The target is WD repeat domain-containing protein 83 (wdr83) from Danio rerio.

Target sequence: MAFPQPRPQAPQLPQHLWRTVDCQQGAVRAVRFNADGNYLLTCGSDKSLKLWSVSRGTLLKTYSGHGYEVLDADGSYDNSQLCSCSSDKTVILWDVASGQVTRKLRGHAGKVNCVQFNEEATVMLSGSIDGTVRCWDTRSRRMEPIQILDESQDGISSLKVSEHELLTGSVDGRVRRYDLRMGQLQVDYIGSPITCVCFSRDGQCTLSSSLDSTVRLLDKSTGEMLGEYSGHVNKGYKLDCCLTDKDTHVLSCSEDGHVYYWDLVEGSLTLKLPVGKAVVQSLSFHPTEPRLLTSMEGRVQVWGAEPEDAAENES

Starting nanobody, numbered sequentially along the chain: QVQLVETGGGLVQPGGSLRLSCTASGFTFSTYAMNWVRQAPGKGLEWLSGISSGGSYTSYADSVKGRFTISRDNAKNTLYLQMNSLQPDDTAVYFCARSDYGDFWSGYYFDYWGQGTQVTVSS

All structures and changes in binding described here are computed predictions, not laboratory measurements.

## Round 1: Three neighbours in CDR3

The binder's CDR3 loop takes D to W at position 103, F to E at 104 and W to L at 105. Predicted affinity is about the same, so the starting design remains the running best.

The original W105 fills a patch formed by target S157, V171, T195, L211, G236, Y237 and K238. The smaller leucine gives up most of that packing, but its backbone hydrogen bonds to target Y237 and K238. Binder E104 settles against target I129 and V171, while W103 only grazes target G236. New hydrogen bonds along the loop may offset the lost packing.

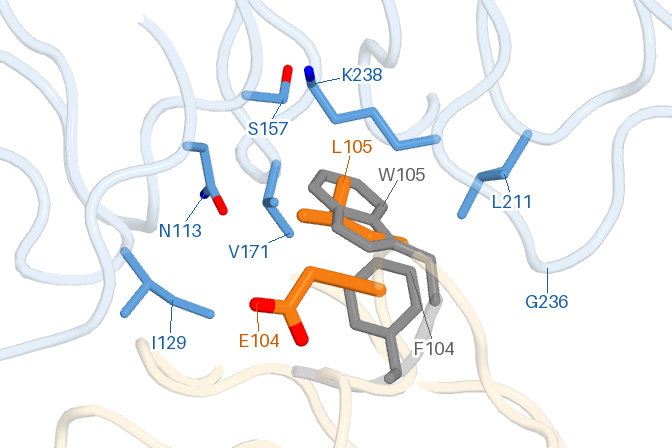
W to L at 105 and F to E at 104 near target I129, V171 and K238, with old side chains gray, new ones orange and target residues blue. Each close-up shows one of several predicted models, with close polar atoms joined by dashes; the text goes by what most predictions agree on, which may be fewer bonds.

## Round 2: Positions 28, 103 and 104

The replacements are T to D at position 28, D to W at 103 and F to E at 104. This design ranks lower than the running best and is dropped.

The pose shifts, and binder W103 lies against target R29 and Q281, whereas the aspartate touched K111. Binder E104 gains a hydrogen bond to target Y237, and position 28 stays peripheral. Meanwhile, W105 loses target S157, V171 and Y237. Uncovering part of this largely hydrophobic patch is a plausible cost.

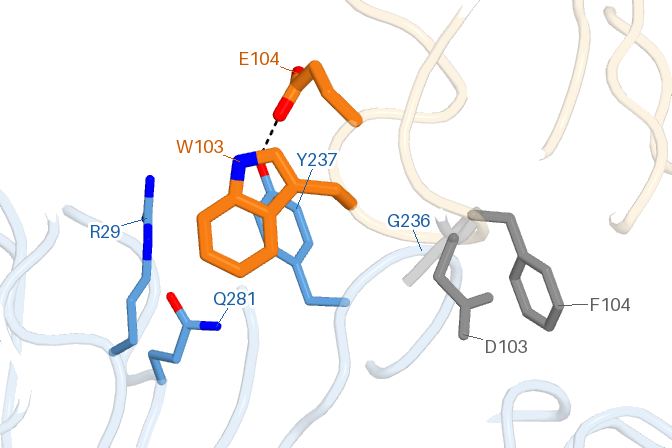
D to W at 103 and F to E at 104 near target R29, Y237 and Q281, with the old binder overlaid on the new pose.

## Round 3: Positions 100, 103 and 104

D to P at position 100 accompanies D to W at 103 and F to E at 104. The set is predicted to destabilize the complex greatly and is not kept.

In a shifted pose, binder W103 takes over target S157, V171 and Y237 from W105, while E104 makes little contact. The backbone of P100 hydrogen bonds to target K111, but binder R98 also approaches that lysine. Charge repulsion or a loop constrained by proline could contribute, though neither is tested separately.

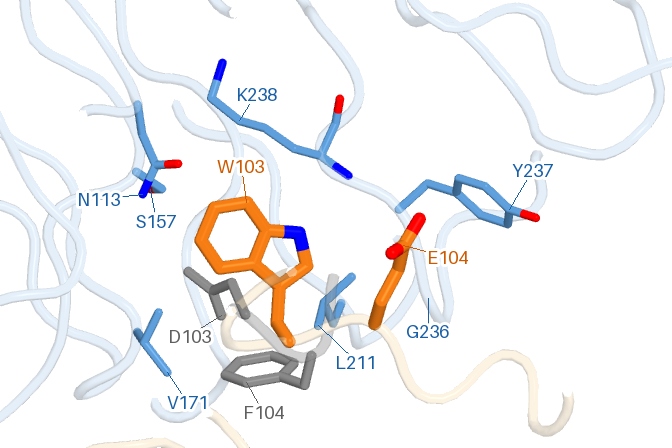
D to W at 103 and F to E at 104 near target S157, V171 and Y237, with the old binder overlaid on the new pose.

## Round 4: Position 33 with CDR3

This round combines A to W at position 33, G to E at 102, D to W at 103 and W to L at 105. It ranks about level with the running best, which stays.

The binder shifts so that W103 leaves target K111 for most of the patch that W105 held, with L105 alongside at target G236 and Y237. Binder W33 reaches target V171, and E102 hydrogen bonds to target N113. One tryptophan largely stands in for another, which may explain the even result.

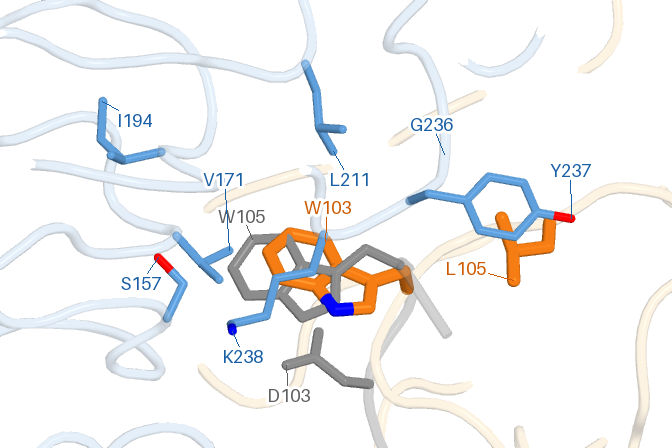
W to L at 105 and D to W at 103 near target V171, L211 and K238, with the old binder overlaid on the new pose.

## Round 5: Across CDR1 and CDR3

The replacements are S to R at position 30, A to W at 33, Y to D at 101, D to W at 103 and S to Y at 106. Predicted affinity is higher, and this becomes the running best.

With a shift in pose, binder W103 displaces W105 and covers target S157, V171, T195, L211, Y237 and K238. Its broad ring suits their nonpolar surfaces. Binder W33 reaches target V171, which alanine did not, and F104 gains a backbone hydrogen bond to target G236. Position 101 loses its hydrogen bonds to target R29 and K111, while binder R30 and Y106 make little or no contact.

Both new tryptophans sat similarly in round 4 without a gain, so the credit belongs to the combination.

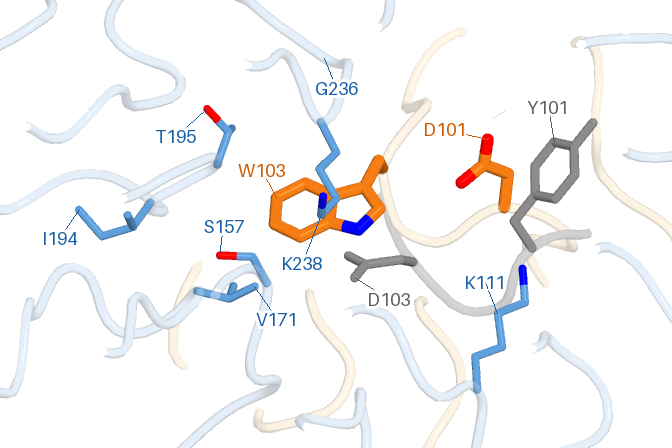
D to W at 103 and Y to D at 101 near target K111, V171 and T195, with the old binder overlaid on the new pose.

## Round 6: Positions 56, 102 and 105

S to T at position 56 joins G to E at 102 and W to L at 105. Together they are expected neither to help nor to hurt, and are set aside.

In CDR2, T56 preserves serine's hydrogen bonds to target D154 and adds contact with Q153. Binder E102 hydrogen bonds to target N113, and L105 rests on target Y237. These gains may be cancelled as W103 loses target V171 and F104 loses its bond to target G236.

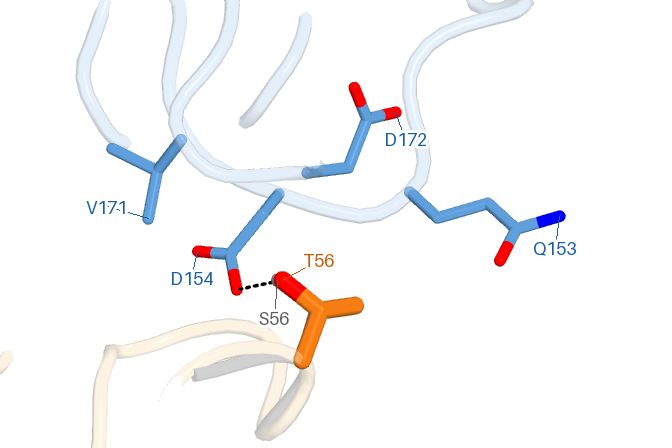
S to T at 56 beside target Q153, D154, V171 and D172.

## Round 7: Positions 56 and 99

Pairing S to T at position 56 with S to L at 99 leaves predicted affinity essentially unchanged. The running best stays.

Binder T56 behaves as before, and position 99 has no lasting target contact with either side chain. Binder W103 trades target S157, V171 and T195 for R29, and W105 picks up target K235. The contacts do not make clear why this rearrangement costs so little.

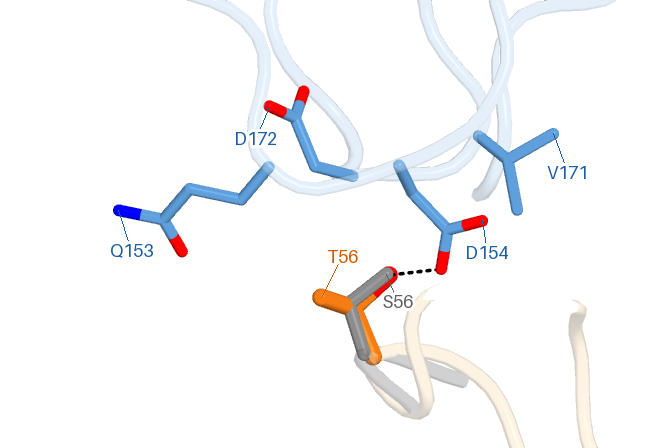
S to T at 56, shown with target Q153, D154 and D172.

## Round 8: Position 59 with CDR3

The binder takes S to Y at position 59, G to E at 102, W to L at 105 and Y to P at 106. These are predicted to stabilize the complex, and all are carried forward.

Where glycine only brushed target K111, E102 forms a salt bridge with it and lies against target I129. Binder L105 sits more closely on target G236, while F104 exchanges its bond to G236 for contact with target R29.

Neither Y59 nor P106 steadily touches the target. Still, the same replacements at 102 and 105 brought no gain in round 6, so context seems to matter, perhaps through proline shaping the loop.

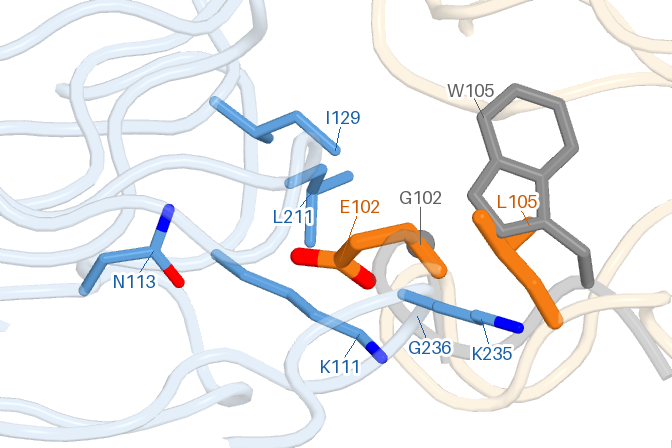
G to E at 102 and W to L at 105 near target K111, I129 and G236.

## Round 9: Positions 104, 105 and 107

With F to E at position 104, L to M at 105 and G to S at 107, the design ranks about the same. None is retained.

Binder E104 keeps phenylalanine's contact with target Y237 but loses R29. Both E104 and M105 form backbone hydrogen bonds with target G236, and the longer methionine reaches target L211. Position 107 remains off the interface. The gains and losses appear to balance.

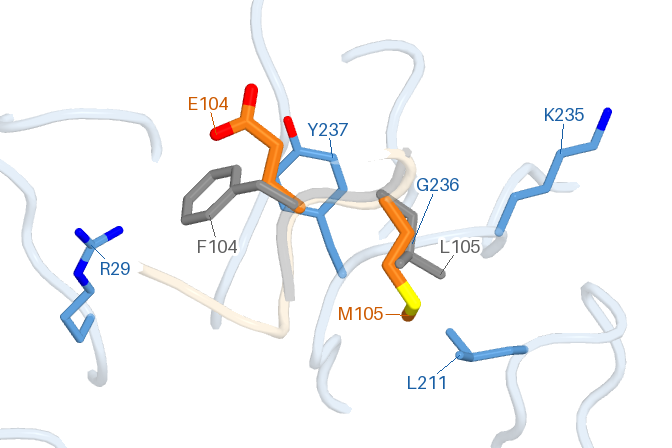
F to E at 104 and L to M at 105 near target R29, L211, G236 and Y237.

## Round 10: Positions 56 and 100

Next come S to T at position 56 and D to P at 100. Predicted stability hardly moves, and the running best stands.

Binder T56 again holds target D154. Position 100 loses its backbone hydrogen bond to target K111, but neighbouring D101 forms a salt bridge with that lysine, possibly compensating. Proline is tolerated here, so the large drop in round 3 cannot be read as a general rule against it.

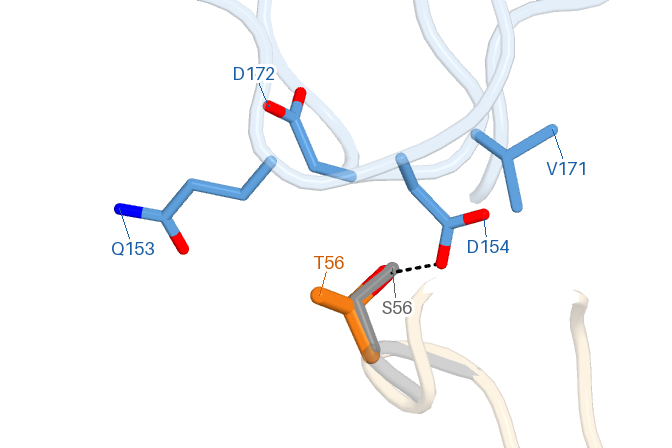
S to T at 56 alongside target D154, V171 and D172.

## Round 11: Position 56 alone

The only replacement is S to T at position 56. It ranks level with the running best, so serine stays.

Threonine retains the hydroxyl that bonds to target D154, and its added contact with Q153 brings no evident benefit. Elsewhere, binder D100 and E102 lose their bonds to target K111 while D101 gains one. Either small hydroxyl side chain seems adequate at 56.

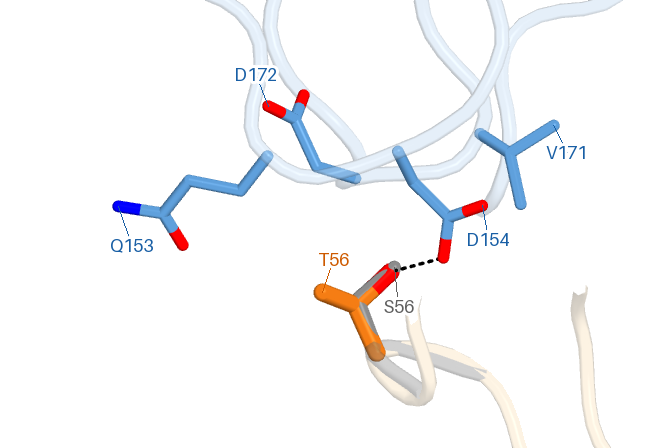
S to T at 56 with target Q153, D154, V171 and D172.

## Round 12: Positions 104 and 108

F to E at position 104 is paired with Y to G at 108. Predicted affinity is slightly higher, making this the running best.

Binder E104 gives up target R29 and stays against Y237, and both E104 and L105 gain backbone hydrogen bonds to target G236. Position 108 has no steady contact before or after. Glycine may let the loop settle more easily, but similar bonds gave no gain in round 9, and neither replacement is tested alone.

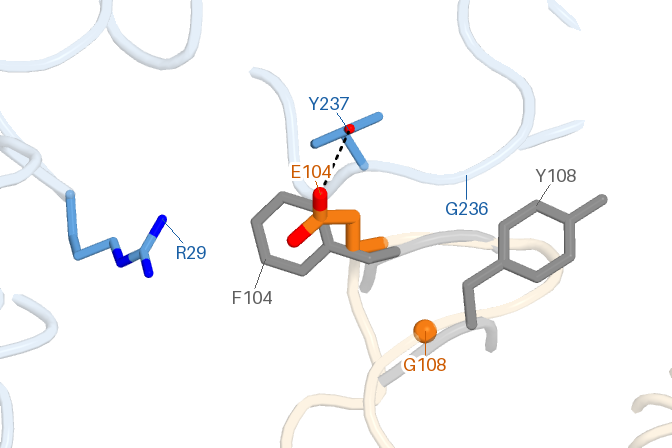
F to E at 104 and Y to G at 108, with target R29, G236 and Y237.

## Round 13: Positions 105 and 106

L to M at position 105 and P to F at 106 are together expected to make little difference. The running best is unchanged.

Methionine keeps the backbone bond to target G236 and extends to L211. Unlike proline, F106 touches target G236, while binder S56 loses a hydrogen bond to the backbone of target V171. The added packing may only make up for that loss.

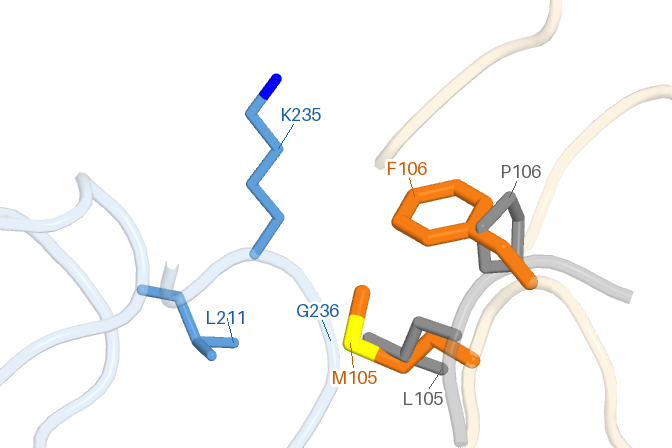
L to M at 105 and P to F at 106 near target L211, K235 and G236.

## Round 14: Position 105 alone

On its own, L to M at position 105 leaves predicted affinity about where it was, and leucine is kept.

Methionine lies against target Y237 in place of leucine's contacts with G236, and binder E104 loses its packing on that tyrosine. Along with rounds 9 and 13, this suggests that position 105 accepts either aliphatic side chain.

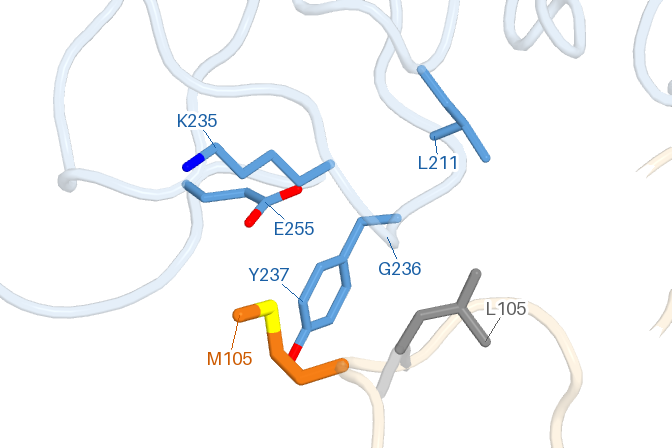
L to M at 105 near target L211, G236 and Y237.

## The resulting design

The overall best comes from round 12 and also carries the replacements of rounds 5 and 8. It ranks far higher than the start, and its interface is predicted with confidence.

Final sequence: QVQLVETGGGLVQPGGSLRLSCTASGFTFRTYWMNWVRQAPGKGLEWLSGISSGGSYTYYADSVKGRFTISRDNAKNTLYLQMNSLQPDDTAVYFCARSDDEWELPGGYFDYWGQGTQVTVSS

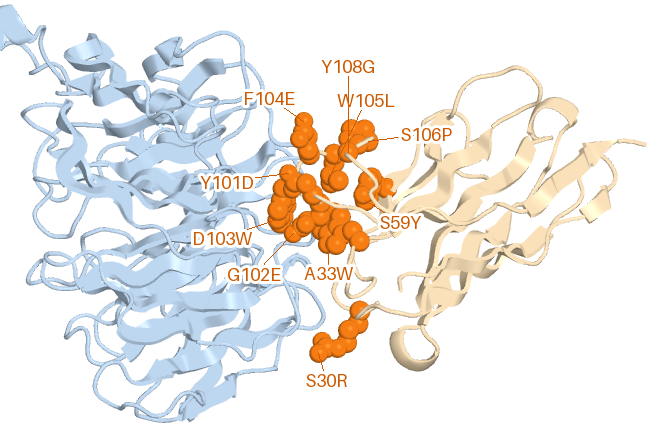
The final complex, with the target pale blue, the binder pale orange and side chains that differ from the start as orange spheres.

## What the target wants

The predictions favor a large aromatic side chain on the target patch around V171, T195, L211 and Y237. Binder W103 fills that role, flanked by W33 on target V171 and Y57 on target P193 and L211.

They also favor small CDR2 residues that donate hydrogen bonds. The serines and glycines at binder positions 52 to 56 hold target D154 in both the starting and final designs, though only 56 is varied.

Acidic side chains suit the target's nearby positive charges: in the final model, binder D101 pairs with target R29, and E102 with target K111. Binder positions 104 and 105 bond to target G236 through their backbones, so loop shape may matter more there than side chain identity.

The changes to avoid appear to be those that uncover the hydrophobic patch without compensation or bring a positive charge near target K111. Extra contact from threonine at binder position 56 or methionine at 105 offers no predicted advantage.